Researcher: An aspartate sits on a helix of ribosome-binding factor A from Thermodesulfobacteriota, an acidic spot in a site rich in hydrophobic side chains.

The target sequence is: MGIGYKRTVRVGDLILREISQMIIKGEIKDPRVSSVVLTGIKVTDDLSLARVYFTVMSDGIGKEEALIGLQSATGFIKRELWKRLGIKRIPDLRFEFDTVLEEGYRIDELIKGIKVE

The starting nanobody is: EVQLVESGGGLVQPGGSLRLSCAASGFTFGDYFMSWVRQAPGKGLEWIGRIFLNGAANYNPSLKSLVTISRDNSKNTLYLQMNSLRAEDTATYYCARVPLSSGPYGYDLSAMDYWGQGTTVTVSS

A model of the two together, with the target as the first chain:
């Protein structure tokens, strides 16, 4: 349990969960997003921006195509979040490819003996 | 109360296979990422992998060929399938819960907010 859970953490969890469900259920009709997996989210302290991290688990769709599809669907996604979450403002969404999946292991392995991650 | 309980550990011969389970309770299992982590005797913690909401997973590159993580949300259960086991795979295996807003560093052990007590796997001839 996280003591002192911030509003940004709670809002981020709700946003990521709802977008993930939209993708899983096929509610976003752009085929470029069908293989997208959301891997994390960070929301700014003033709740103006949500950085939504993603990767692609498909042989046929590249990360650039997935990003274009997510960007193209942003308006739809924000409208659905507005309907589903009932909060006054939905942060702007910035989708970013999660490069840490490929690189973070190397960095993490180097510091593992000093700091357990 | 959040609880994670690992099971399925035991003695296995080199080259063998084993499937571990992690029973989750006290939270909405399908709303969280989950991870497996192991600790060999006298060694530090080693991240094995993380599973996402749709059932896709990513893995520690050094273990990717040996392990498969899966989840069954209807049973609130996380699984770790291990194949071609070696003596160096002897360890205590833990499952851990990972909040969605942990950012891109989901392999970061400090981001895991609840841990099970572990199940011990011994690989020996």
């Amino acid at each position: 349990m996280g003591i002192g859970y911030k509003r940004t953490v709670r809002v981020g969890d709700l946003i990521l969960r709802e977008i993930s469900q939209m993708i899983i259920k096929g509610e976003i009709k752009d085929p470029r997003v069908s293989s997208v997996v959301l891997t994390g989210i960070k929301v700014t302290d003033d709740l103006s921006l949500a950085r939504v991290y993603f990767t692609v688990m498909s042989d046929g769709i590249g990360k650039e195509e997935a990003l274009i599809g997510l960007q193209s669907a942003t308006g739809f996604i924000k409208r659905e979040l507005w309907k589903r979450l009932g909060i006054k403002r939905i942060p702007d969404l910035r989708f970013e490819f999660d490069t840490v999946l490929e690189e973070g292991y190397r960095i993490d392995e180097l510091i593992k003996g000093i700091k357990v991650e | 109360e959040v609880q994670l309980v690992e099971s399925g550990g035991g003695l296995v011969q080199p080259g063998g296979s084993l499937r571990l389970s992690c029973a989750a309770s006290g939270f909405t299992f399908g709303d969280y990422f989950m991870s497996w982590v192991r600790q060999a005797p006298g060694k530090g913690l080693e991240w094995i992998g993380r599973i996402f909401l749709n059932g896709a997973a990513n893995y520690n590159p050094s273990l990717k060929s040996l392990v498969t993580i899966s989840r069954d949300n209807s049973k609130n259960t996380l699984y770790l399938q291990m194949n071609s086991l070696r003596a160096e795979d002897t360890a205590t295996y833990y499952c851990a819960r990972v909040p969605l807003s942990s950012g891109p560093y989901g392999y970061d052990l400090s981001a895991m907010d609840y841990w099970g007590q572990g199940t011990t796997v011994t690989v020996s001839s």

How do they meet?

Modeller: The structures and changes in binding here are all computed predictions, with nothing measured at the bench. Numbering runs sequentially along each chain, without an antibody scheme. The aspartate, target Asp13, hydrogen-bonds to Ser101 in the binder's CDR3 loop. In CDR1, Asp31 forms a salt bridge with target Arg17, while CDR2 covers target Ile24, Val37 and Met57.

Researcher: What does L109F in CDR3 do?

Modeller: It is predicted to be tolerated. Neither leucine nor phenylalanine makes lasting contact with the target, and the starting design stays.

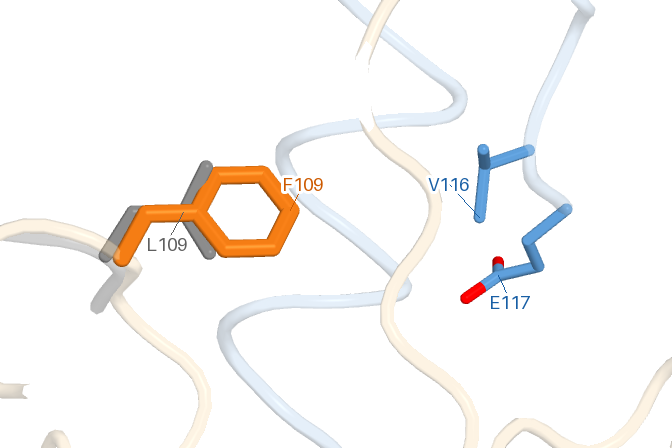
L109F, with the old side chain in gray, the new one in orange, and target Val116 and Glu117 in blue. Throughout, dashed lines are the polar contacts of just the one model drawn; the text counts only contacts that most of the models share.

Researcher: And S101P, in the same loop?

Modeller: Predicted binding is reduced. Serine bonds to target Asp13 through both side chain and backbone. Proline, which has neither a hydroxyl nor a backbone NH, instead rests against target Leu16 and Gly40, and the binder shifts. The lost bonds are the likely cost.

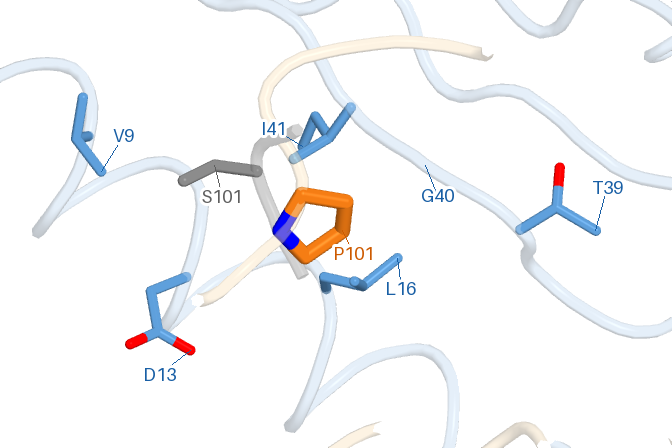
S101P with target Asp13, Leu16 and Gly40.

Researcher: What about L100M and S101Y together?

Modeller: That variant is expected to be a much weaker binder. Leu100 lies against target Asp13, Leu16 and Arg17, whereas methionine keeps only the last two. Tyr101 meets target Val9 and retains the backbone bond to Asp13, but loses the side-chain bond. The binder also moves, and this pair alone cannot tell us which mutation matters more.

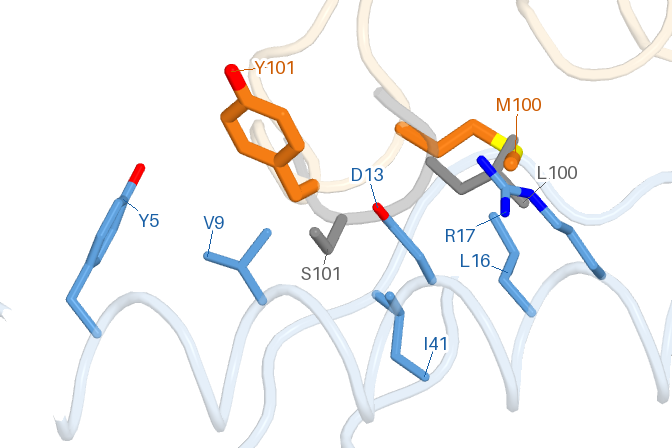
L100M and S101Y with target Val9, Asp13, Leu16 and Arg17.

Researcher: And L100M alone?

Modeller: It is predicted to be damaging, though less so than the pair. Methionine again loses contact with target Asp13, despite gaining a backbone bond to target Ile41. Branched leucine probably fits this helix better.

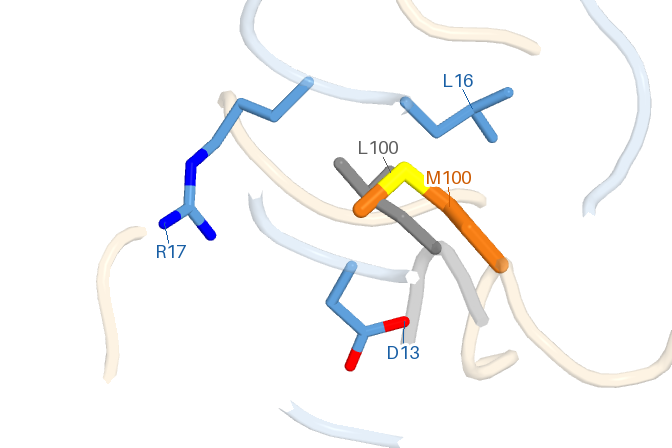
L100M with target Asp13, Leu16 and Arg17.

Researcher: How does S101M fare?

Modeller: A weaker binder is expected. Methionine reaches target Val9, Gly12, Ile41 and Lys42, and binder Asn54 picks up target Val37. Both bonds from position 101 to Asp13 disappear, however, and the added packing apparently cannot replace them.

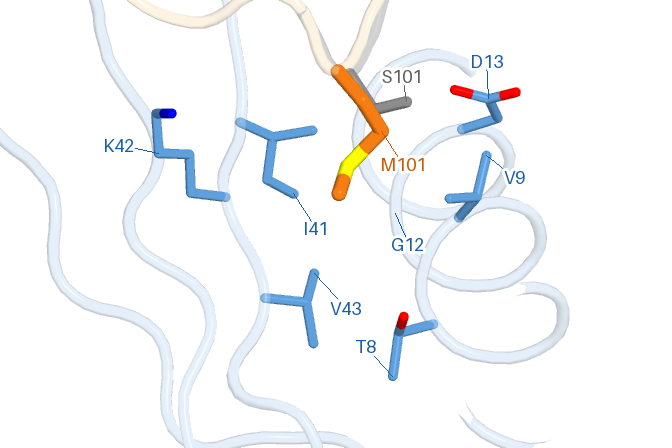
S101M with target Val9, Gly12, Asp13, Ile41 and Lys42.

Researcher: What happens with D113Y, late in CDR3?

Modeller: Predicted binding is reduced. Neither residue holds a contact with the target, yet the binder shifts and its Tyr107 leaves target Gly104. The effect may be indirect, through loop shape.

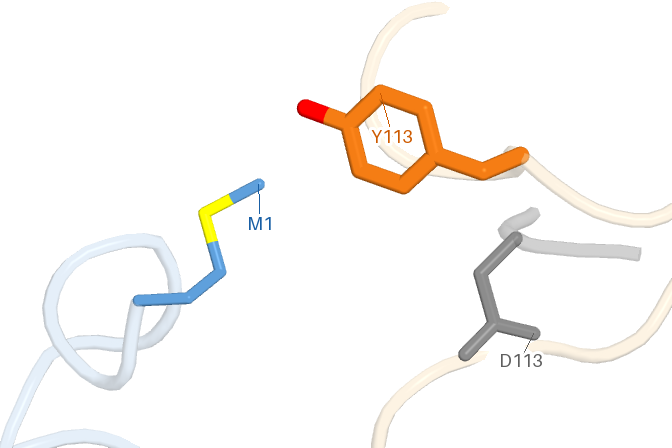
D113Y with target Met1.

Researcher: And Y105A in the binder's CDR3?

Modeller: This mutation is predicted to be advantageous and gives the best design so far. Tyrosine and alanine both only graze target Val100. Elsewhere, Ser101 gains hydrogen bonds to the backbone of target Val9 and Asp13, and Asn54 meets target Val37. Removing the bulky ring may let the loop settle.

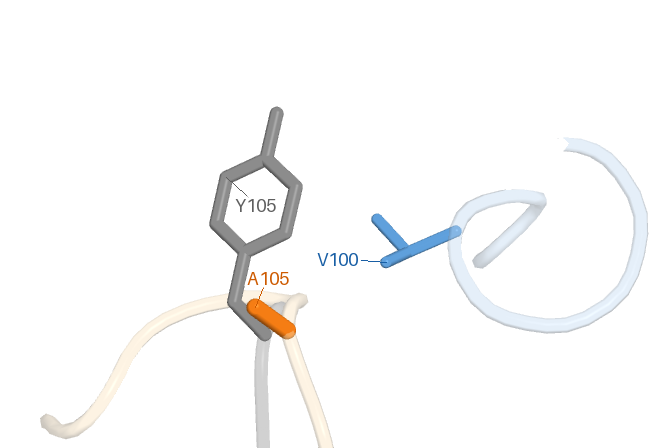
Y105A with target Val100.

Researcher: With Y105A carried forward, what does neighbouring P104F do?

Modeller: It is predicted to be damaging. Proline sits against target Tyr53 and Val100, while phenylalanine trades Tyr53 for Lys42. Binder Ser101 also loses its packing against Val9 and its bond to the Asp13 backbone, suggesting that proline's rigid ring helps position the loop.

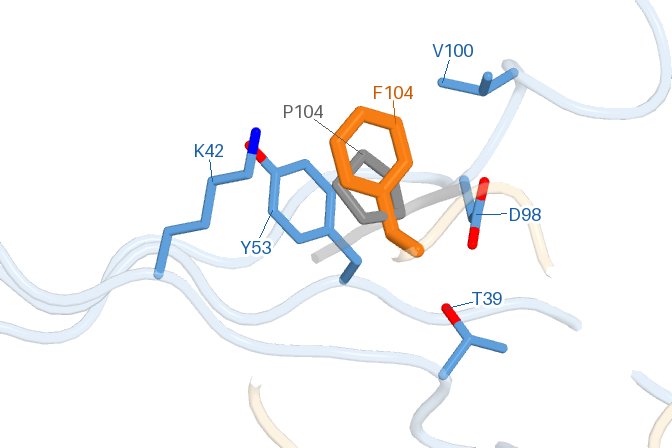
P104F with target Lys42, Tyr53 and Val100.

Researcher: What about S101Y on this background?

Modeller: Predicted binding is essentially unchanged, so serine stays. Tyrosine gives up serine's side-chain bonds, but spreads over target Thr8, Val9, Gly12 and Ile41 through Val43, bonding to the Val43 backbone. Unlike proline and methionine, it keeps its own backbone bond to Asp13, which may explain the tolerance. That bond also survives in the pairing with L100M, so it is no guarantee.

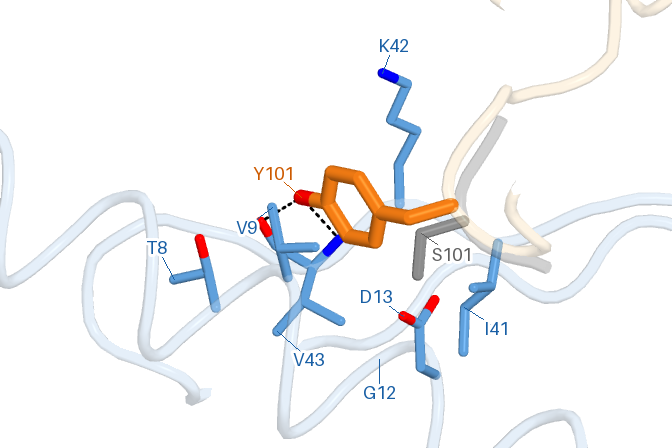
S101Y with target Thr8, Val9, Asp13 and Val43.

Researcher: And D113L?

Modeller: This variant is expected to be a weaker binder than the best design so far. Leucine, like aspartate, has no stable partner on the target, so the contacts leave the result unexplained.

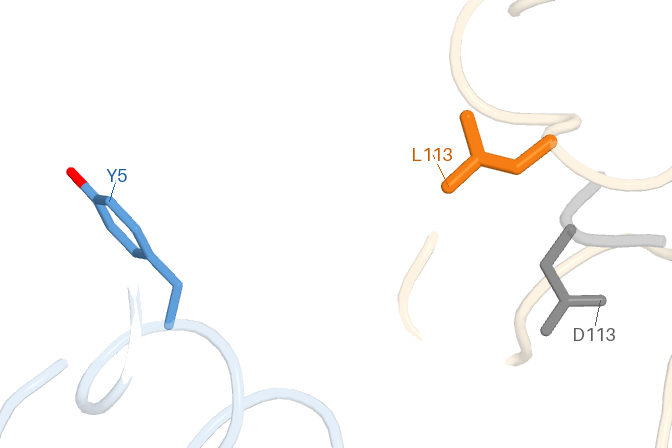
D113L with target Tyr5.

Researcher: What does G103H do, in the middle of CDR3?

Modeller: Predicted binding is reduced. Glycine skims the target strand from Thr39 to Lys42. Histidine meets target Tyr53 and bonds to Asp98, but the binder moves, Ser101 loses its bond to the Asp13 backbone, and Tyr107 leaves target Val100. There may be too little room for a large side chain.

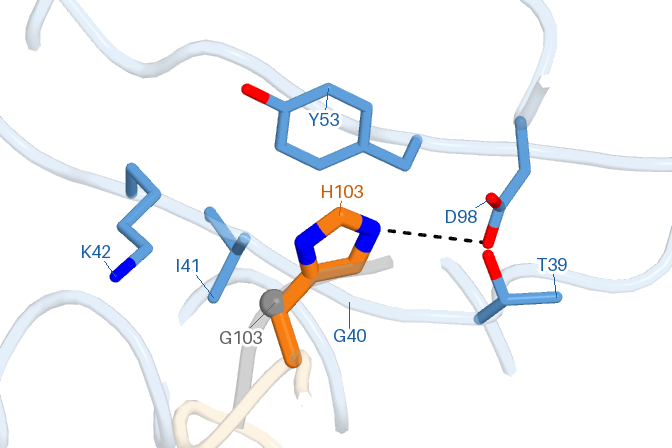
G103H with target Thr39 through Lys42, Tyr53 and Asp98.

Researcher: And L100Y combined with G103Q?

Modeller: The pair is predicted to be severely damaging. Leucine's fit against the helix and glycine's approach to the strand give way to a complex too uncertain to interpret. Crowding is plausible, but neither mutation can be singled out.

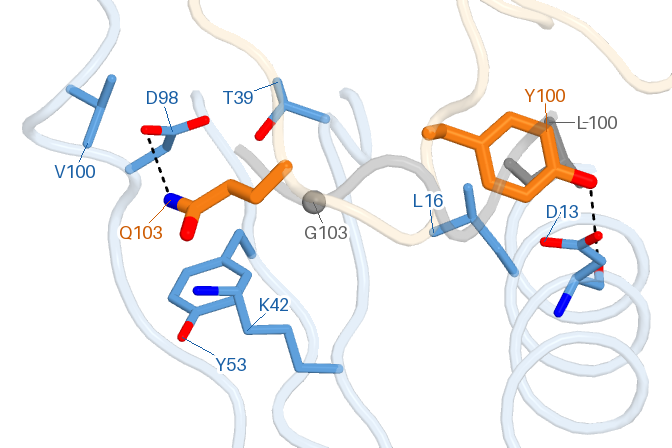
L100Y and G103Q with target Asp13, Leu16, Thr39 and Tyr53.

Researcher: What about N58W in CDR2 with G106E in CDR3?

Modeller: Predicted binding is improved, and both join Y105A. Asn58 touches only target Leu101, whereas tryptophan's broad ring also covers Thr55, Val56 and Met57. Glu106 forms a salt bridge with target Lys42, where glycine has no lasting contact. The binder shifts, gaining a backbone bond between Ser102 and target Ile41, while Phe52 leaves target Met57 and Asn54 leaves Val37. Either mutation, or both, could supply the benefit.

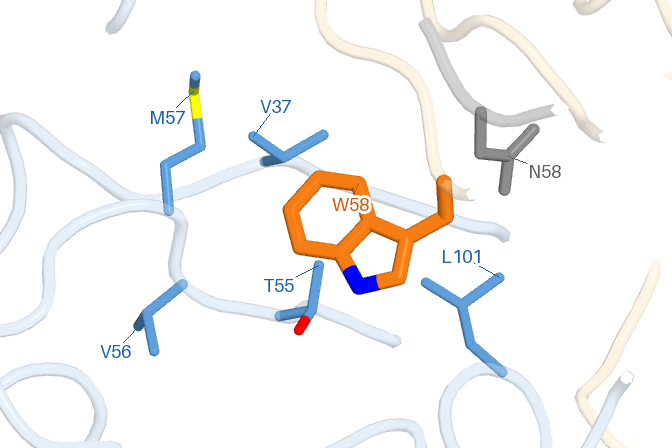
N58W with target Thr55, Val56, Met57 and Leu101.

Researcher: How does P99L, early in CDR3, compare with that design?

Modeller: It is expected to be a stronger binder and becomes the best design so far. Proline makes no consistent contact, but leucine lies against target Tyr5. Binder Asp113 now also touches that tyrosine and hydrogen-bonds to it, so engaging Tyr5 probably explains the gain.

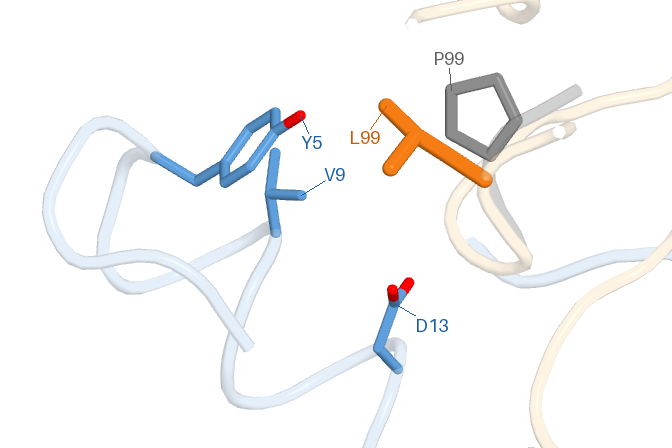
P99L with target Tyr5, Val9 and Asp13.

Researcher: From there, what do L99Y and D108T in CDR3 do?

Modeller: Predicted binding is sharply reduced. Tyrosine loses leucine's contact with target Tyr5, and binder position 108 has no stable contact before or after. Asp113 loses its bond to Tyr5, Pro61 leaves target Gly104, and Tyr107 leaves target Asp98. The loss at Tyr5 may matter, but the mutations' effects cannot be separated.

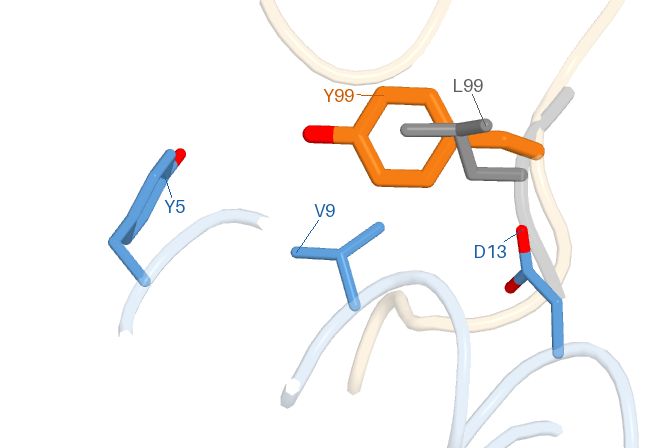
L99Y with target Tyr5, Val9 and Asp13.

Researcher: Which design is best overall?

Modeller: The one carrying N58W, P99L, Y105A and G106E. Its predicted binding is greatly improved over the start, and its interface is modelled with confidence.

Its sequence is: EVQLVESGGGLVQPGGSLRLSCAASGFTFGDYFMSWVRQAPGKGLEWIGRIFLNGAAWYNPSLKSLVTISRDNSKNTLYLQMNSLRAEDTATYYCARVLLSSGPAEYDLSAMDYWGQGTTVTVSS

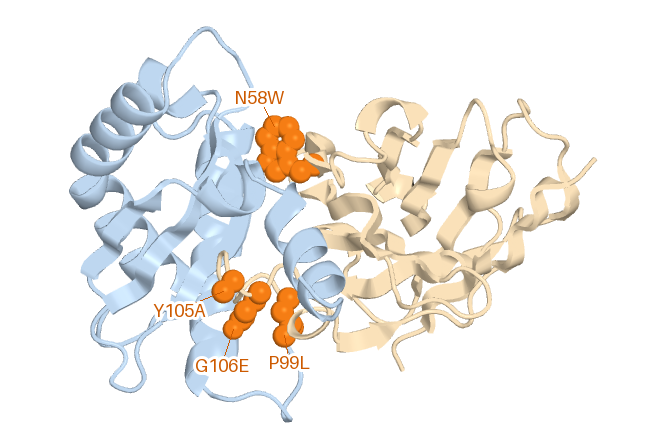
The final complex, with the target in pale blue, the binder in pale orange and the mutated side chains as orange spheres.

Researcher: So what does this target want from a binder?

Modeller: The predictions favor a CDR3 fitted closely around target Asp13, with leucine at binder position 100 and a residue at 101 that keeps the backbone hydrogen bond, as serine and tyrosine do. They favor compact Gly103, Pro104 and Ala105, leucine at 99 against target Tyr5, and aspartate at 113. Trp58 on the patch around target Thr55 and Leu101 is favored jointly with Glu106 opposite target Lys42.

Binder Asp31 supplies another salt bridge, and Phe33, Phe52 and Tyr107 add aromatic contacts, though no variant tests them. The predictions argue against methionine at 100, proline or methionine at 101, bulky rings at 103 or 104, and hydrophobic replacements at 113. Extra contacts do not reliably help when they cost the existing hold on Asp13.